# Editing a nanobody against an ABC-type transport auxiliary lipoprotein

A site built mostly from loops poses a mixed chemical problem: a binder must cover scattered nonpolar surfaces while satisfying the charged side chains and exposed backbone between them. Here the site belonged to an ABC-type transport auxiliary lipoprotein component domain-containing protein from Gammaproteobacteria, and the binder was a nanobody. All structures and outcomes below were predicted by computer, and none was measured.

Target sequence: MSLGSRHLPALLLLLASLSACSVLPEAEPIHVYRLPGTPLQAQPASSRLDRALRIATPKADRMLGSARIAVVPEGNRISAYQGARWSDDAPTLLRDRLIAAFREDGRTASVSSDDNHLHADLELLGDLRGFHAEYVGGKPQVRVSLDVNLVHSTSQRVLASRRFEVRQSAGDERLDSVVAAFGAAGDQLSRQLVDWTLAQGGRLAGR

Starting nanobody: EVQLVESGGGLVQAGGSLRLSCVASGITLGDGFLAWYRQPPGNERDWVATIFGSSIKYADSVKGRFTVSRDNAKNTLYLQMNSLEPEDTATYYCWDLLRDIWGQGTLVTVSS

A model of the two together, with the target as the first chain:
Amino acid sequence: MSLGSRHLPALLLLLASLSACSVLPEAEPIHVYRLPGTPLQAQPASSRLDRALRIATPKADRMLGSARIAVVPEGNRISAYQGARWSDDAPTLLRDRLIAAFREDGRTASVSSDDNHLHADLELLGDLRGFHAEYVGGKPQVRVSLDVNLVHSTSQRVLASRRFEVRQSAGDERLDSVVAAFGAAGDQLSRQLVDWTLAQGGRLAGR
Amino acid sequence: EVQLVESGGGLVQAGGSLRLSCVASGITLGDGFLAWYRQPPGNERDWVATIFGSSIKYADSVKGRFTVSRDNAKNTLYLQMNSLEPEDTATYYCWDLLRDIWGQGTLVTVSS
């Protein structure tokens, strides 16, 4: 005994504490995803929306309104992928994608988020009804569903309303492929929403 | 740690039956989103069946021949495979979708 008898109990306690640390489970990594996006093609400027447009963060329920990556395996039960999340709450990511889409399209004079309280002539208000993976025949498919009101900012009058719904198949069952399908669904919804908004703006200008 | 361990694979004659087991540890299967997949030699992984709660769905190619069941007391998912055909030859995998955890697989070989 190299330590002598008065240090033996302290050494045994130290060794026991070191052994306890070796049995602890390793922490699982958390994978954080951005919403992928392919920029929209700019459109020929034959007609422009010469209005300031504000895009509000869509309203959502607790599951869709979080940073959890939602999945509906079947039926009406909603769950989430474990060990992974979005980089921000899903409605915020979609709002930011929509702002980028209007800028990429190029036909809208100015586009802002609701975070900045900038002046706007028009607002897009949304209710996010779907932003999740589903499984159809064992294959993942992303569903994005957004109820949109185009609103005159000062009067708060609803000028037009539409539901946008997009489904996008994932390349395979892996989460990376599902996230890519979320991005593709967001791009497709963005194209439809931008075109619809510009069409509404054309009707307003012609009156 | 969550693990899924498949067993029950082997060599069987066409028309025969096998029962595969997927034993889970670290989770309770009763609320899990679980699936059976198979990978034929040299081919892509194919979906076989999915169970979520009491809901069970089957691929068309196995409907009527394969049955999924769950024993919560044993924390085990089963795949009963009847009327086996050589086309059913594959490595069979159990998958926890929400955790993205796969078992090691169990090989099923159906000879004619």

Numbering runs sequentially along each chain, without an antibody scheme. In the starting model, binder F33 and L97 rested against target Y135, while binder F52 lay against target P73 and R77. The nanobody's framework took part too, with R45 forming a salt bridge to target E173. Each trial edited the best design so far, called the parent sequence, and was compared with it.

## Trial 1: K57→Y

With K57→Y in CDR2, the modelled interaction got much weaker. The lysine had rested against target E74, whereas the tyrosine variant had no reliable pose. A rigid ring may have fitted poorly where a flexible chain had lain, and the edit was dropped.

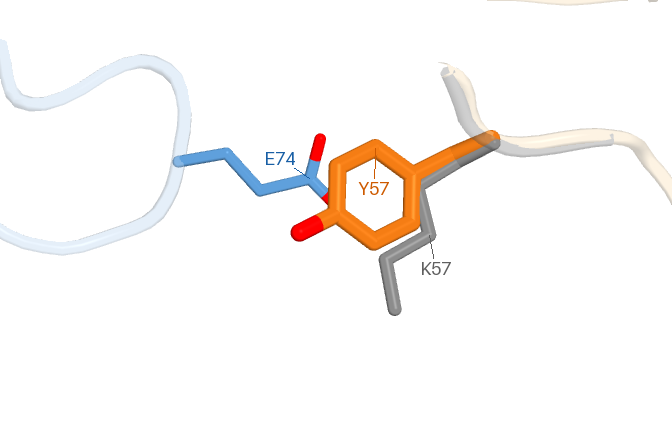
K57→Y laid onto the parent's pose near target E74, with the old side chain gray, the new one orange and target residues blue. Each close-up shows one of several predicted models, with close polar atoms joined by dashes; the discussion ignores those that don't recur across predictions.

## Trial 2: F52→M

F52→M, also in CDR2, left the prediction about level. Phenylalanine had contacted target P73 and R77; methionine kept P73 and touched E74 instead of R77. A flexible nonpolar chain apparently served as well as a ring, but the parent sequence kept F52.

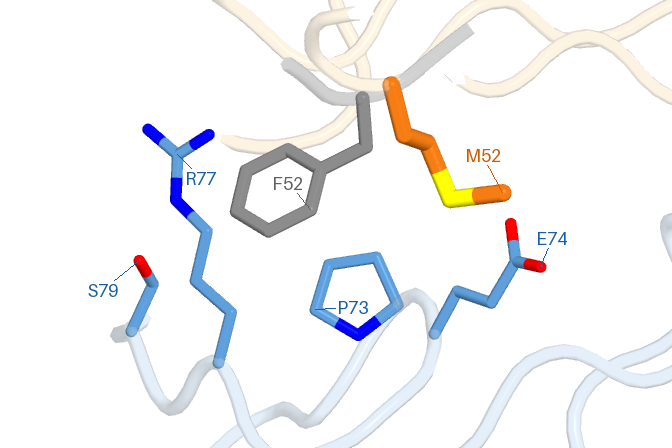
F52→M with target P73, E74, R77 and S79.

## Trial 3: K57→Q

The modelled interaction hardly changed with K57→Q. Glutamine exchanged the contact with target E74 for a hydrogen bond to the backbone of target G137, while binder Y37 and F52 picked up target E173 and E74, respectively. Positive charge therefore seemed dispensable here, although K57 stayed.

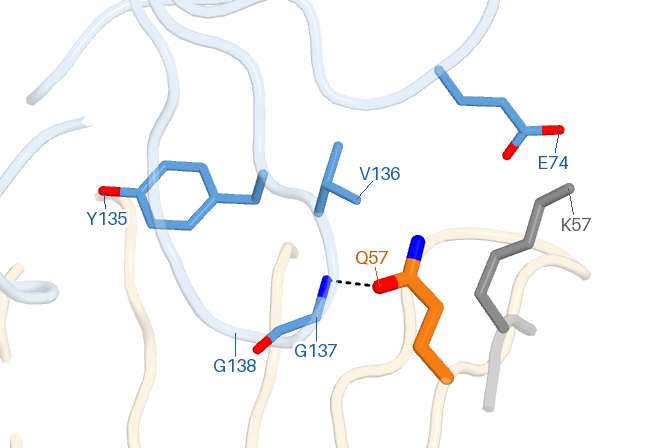
K57→Q with target E74 and Y135 through G138.

## Trial 4: L98→I

In CDR3, L98→I came out behind in the prediction. Both residues made a backbone-to-backbone hydrogen bond with target Q82, but side-chain packing shifted from target S79 to Q82, and binder L97 gained target V71. Isoleucine branches at the β-carbon, next to the backbone, which may have steered its bulk less usefully. Leucine was retained.

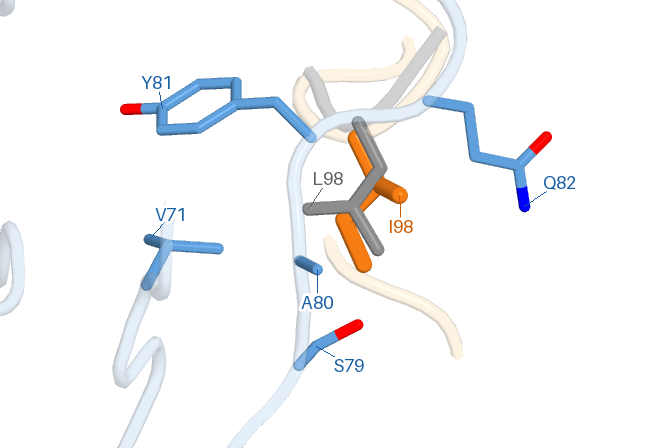
L98→I with target V71 and S79 through Q82.

## Trial 5: L98→Y

L98→Y fell far behind in the prediction and was discarded. Where leucine had contacted target S79 and Q82, tyrosine yielded no dependable binding geometry. It introduced both a ring and a polar hydroxyl, and this trial could not separate their effects.

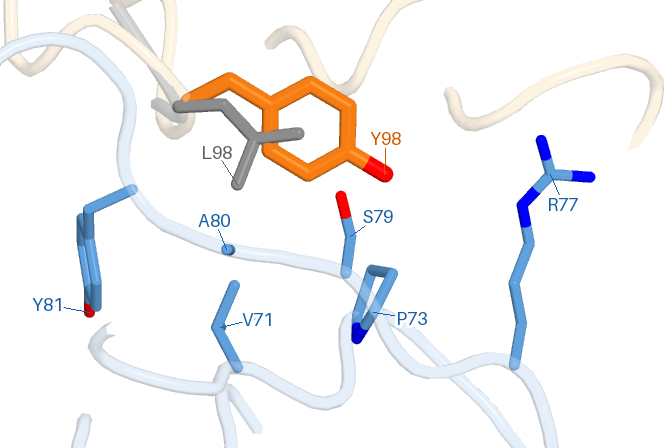
L98→Y with target V71, P73, R77 and S79 through Y81.

## Trial 6: L98→A

Trimming the side chain with L98→A made the modelled interaction much weaker, and the pose became uncertain. Alanine still had the backbone groups needed to pair with target Q82, so leucine's nonpolar bulk near target S79 probably mattered as well. L98 stayed.

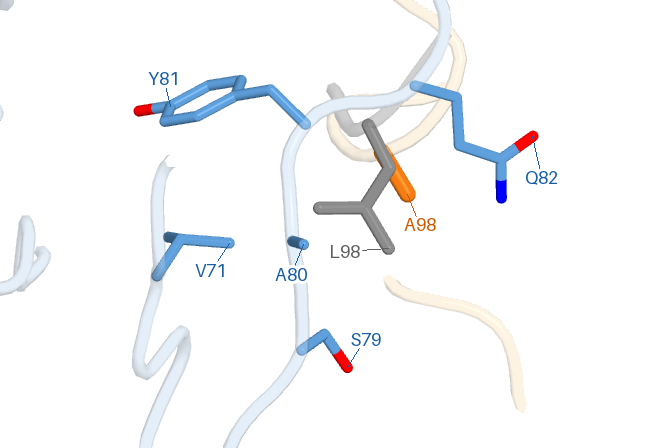
L98→A laid onto the parent's pose, with target V71 and S79 through Q82.

## Trial 7: D31→E

D31→E in CDR1 made no clear difference to the prediction. Aspartate had only grazed target R77, and the longer glutamate found no stable partner. Having an opposite charge nearby did not guarantee a salt bridge, and the edit was not kept.

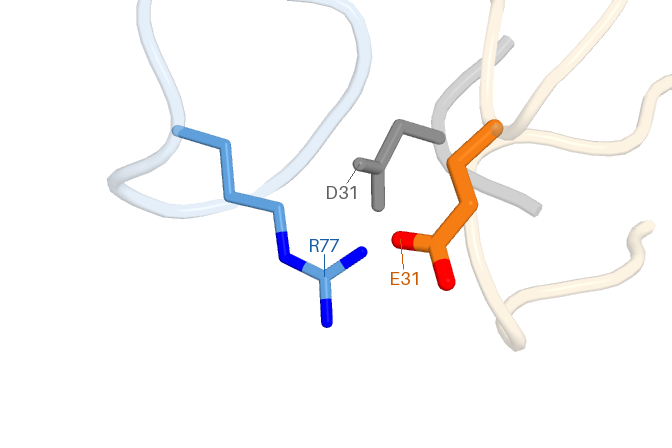
D31→E near target R77.

## Trial 8: L97→I

L97→I in CDR3 came out ahead in the prediction. Isoleucine lay against target Y135 just as leucine had, and neighboring binder L98 gained contact with target V71. Because β-branching restricts backbone freedom, it may have settled the loop into a better packing arrangement. I97 entered the parent sequence.

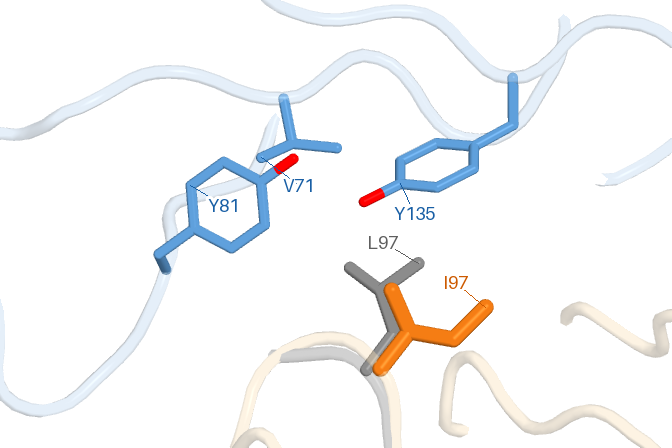
L97→I with target V71, Y81 and Y135.

## Trial 9: L98→I

Repeated alongside I97, L98→I again weakened the modelled interaction. Leucine in this parent touched target V71 and Y81; isoleucine touched Y81 and Q82, keeping the backbone hydrogen bond but losing V71. The substitution that had helped one position earlier seemed to cost reach here, and was rejected.

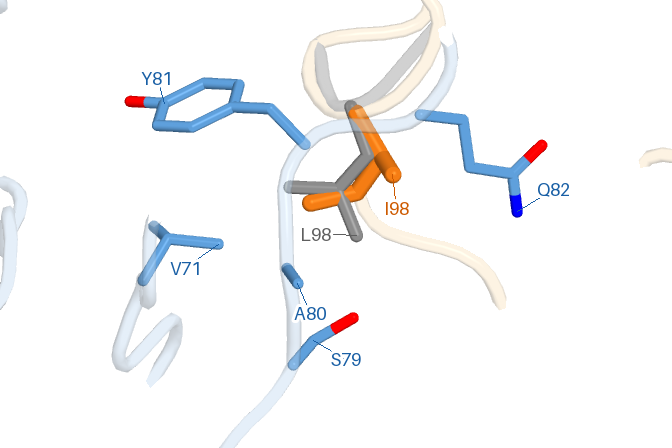
L98→I in the I97 background, with target V71 and S79 through Q82.

## Trial 10: L98→V

The modelled interaction became far weaker with L98→V. Valine preserved the backbone hydrogen bond to target Q82 but lost the packing against both target V71 and Y81. This suggested that the bond could not compensate for a short side chain, and leucine remained.

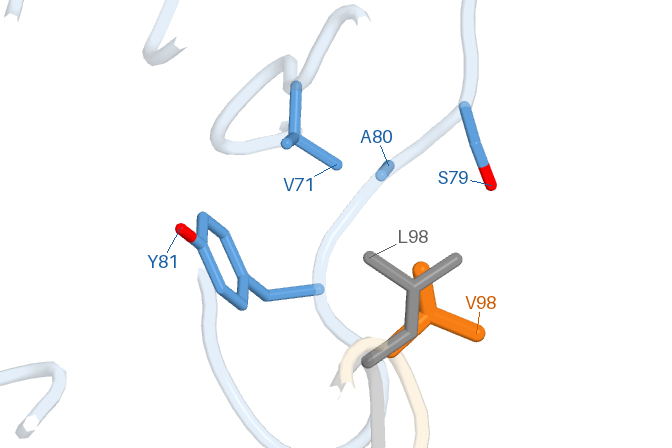
L98→V with target V71 and S79 through Y81.

## Trial 11: I97→W

I97→W finished well behind in the prediction. Isoleucine had sat against target Y135, but the tryptophan variant could not be placed with confidence. Its double ring was plausibly too large for that space, so I97 stayed.

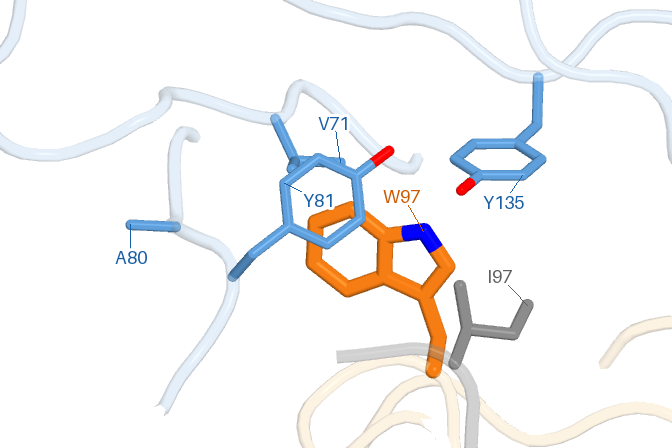
I97→W laid onto the parent's pose, with target V71, A80, Y81 and Y135.

## Trial 12: W95→F

With W95→F in CDR3, the modelled interaction grew stronger. Both rings packed against target E173, and the contact changes lay elsewhere. Binder D100 now touched target R174 and L175 and hydrogen-bonded to the L175 backbone, while binder L98 lost target V71 and Y81. The smaller ring may have let CDR3 shift toward these new partners. F95 was carried forward.

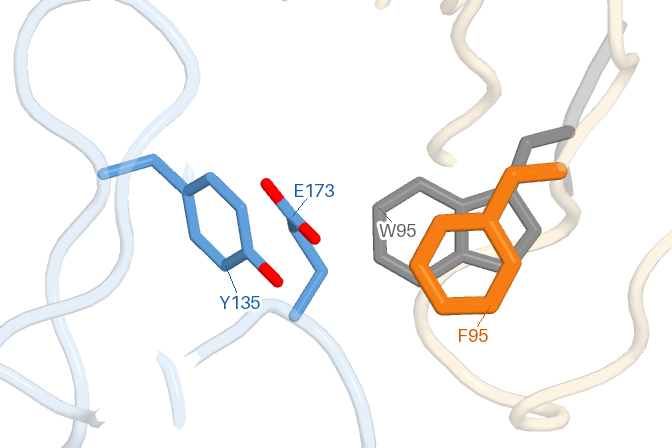
W95→F with target Y135 and E173.

## Trial 13: I97→P

I97→P left the modelled interaction much weaker and was dropped. Isoleucine had packed against target Y135, whereas proline only brushed Y135 and Y81. Binder R99 lost a hydrogen bond to target Q82, and binder D100 lost target R174 and its bond to L175. Proline's constrained backbone probably distorted the loop. A new salt bridge from binder D31 to target R77, and L98's return to target V71, did not compensate.

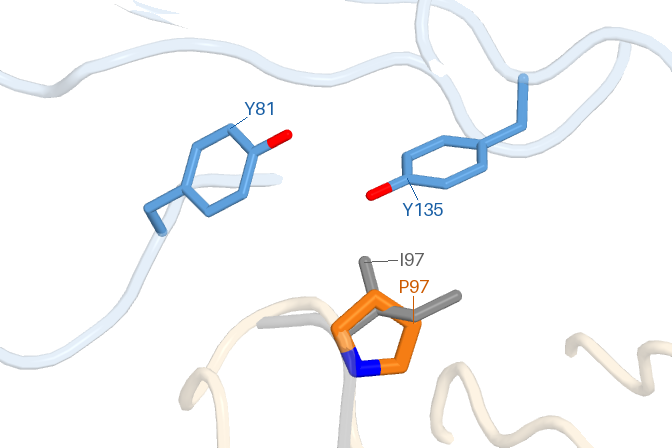
I97→P with target Y81 and Y135.

## Trial 14: D100→E

Lengthening this CDR3 acid with D100→E put the design behind in the prediction. Glutamate kept the packing and backbone hydrogen bond at target L175 but lost target R174. Elsewhere, binder F33 and L98 gained target V71, and binder F52 lost target E74. Aspartate's shorter reach seemed to fit better, and it was retained.

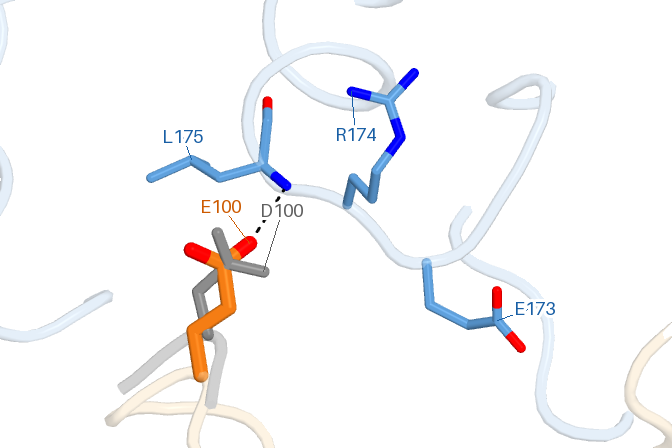
D100→E with target E173, R174 and L175.

## Trial 15: F33→V

The prediction stayed roughly even after F33→V in CDR1. Valine kept target P73 but no longer reached Y135. Meanwhile, binder F52 gained a backbone hydrogen bond with target R77 and binder L98 packed against target Q82, perhaps offsetting the loss. The parent sequence kept F33.

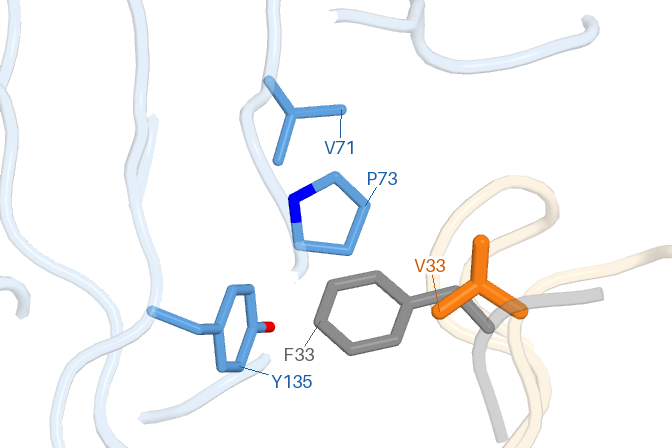
F33→V with target V71, P73 and Y135.

## Trial 16: L98→F

L98→F strengthened the modelled interaction and was adopted. In this parent, leucine had offered only its backbone hydrogen bond with target Q82. Phenylalanine kept that bond and spread across target V71, P73, S79 and Q82, apparently covering surface that leucine had missed. The gain came despite binder R45 moving near the like-charged target R174. Tyrosine's earlier result might therefore have reflected its hydroxyl, though it was tried in a different parent.

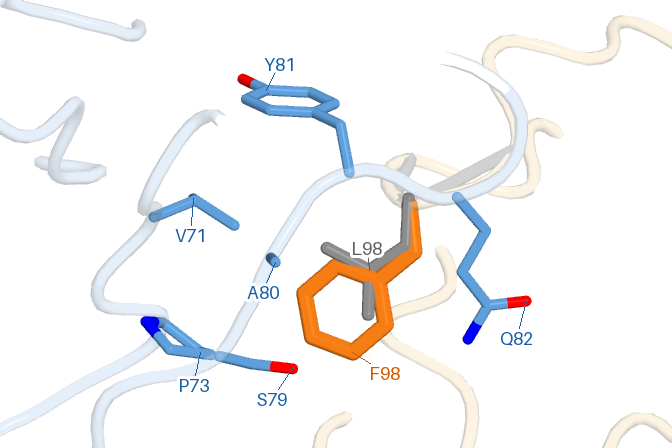
L98→F with target V71, P73 and S79 through Q82.

## The resulting design

The best design overall combined L97→I, W95→F and L98→F, all in CDR3. It came out far ahead of the starting nanobody in the prediction, with a confidently modelled interface.

Final sequence: EVQLVESGGGLVQAGGSLRLSCVASGITLGDGFLAWYRQPPGNERDWVATIFGSSIKYADSVKGRFTVSRDNAKNTLYLQMNSLEPEDTATYYCFDIFRDIWGQGTLVTVSS

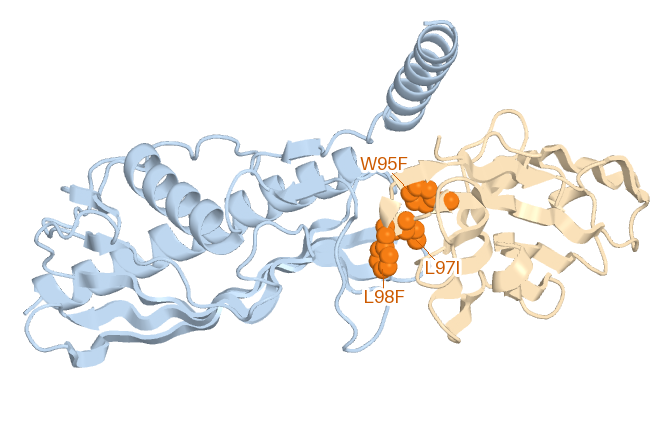
The final complex, with the target pale blue, the binder pale orange and the side chains that differ from the start as orange spheres.

## What this target wants from a binder

The predictions favored a closely fitted CDR3. Binder position 95 preferred phenylalanine to tryptophan against target E173, and position 97 preferred compact, branched isoleucine against target Y135. Position 98 did best with a nonpolar ring covering the patch around target V71 and P73 while its backbone paired with Q82. Binder R99 also hydrogen-bonded to target Q82, and position 100 suited a short acid beside target R174 and L175.

Around that loop, binder R45 paired with target E173, Y37 and W47 met the target's G137–G138 turn, and S55 hydrogen-bonded to target E74. These residues were never edited, so their importance remained untested. Binder positions 33 and 52 tolerated the nonpolar replacements tried, position 31 accepted either acid, and position 57 accepted glutamine.

The predictions disfavored tyrosine at 57 or 98, small or β-branched residues at 98, tryptophan or proline at 97, and glutamate at 100.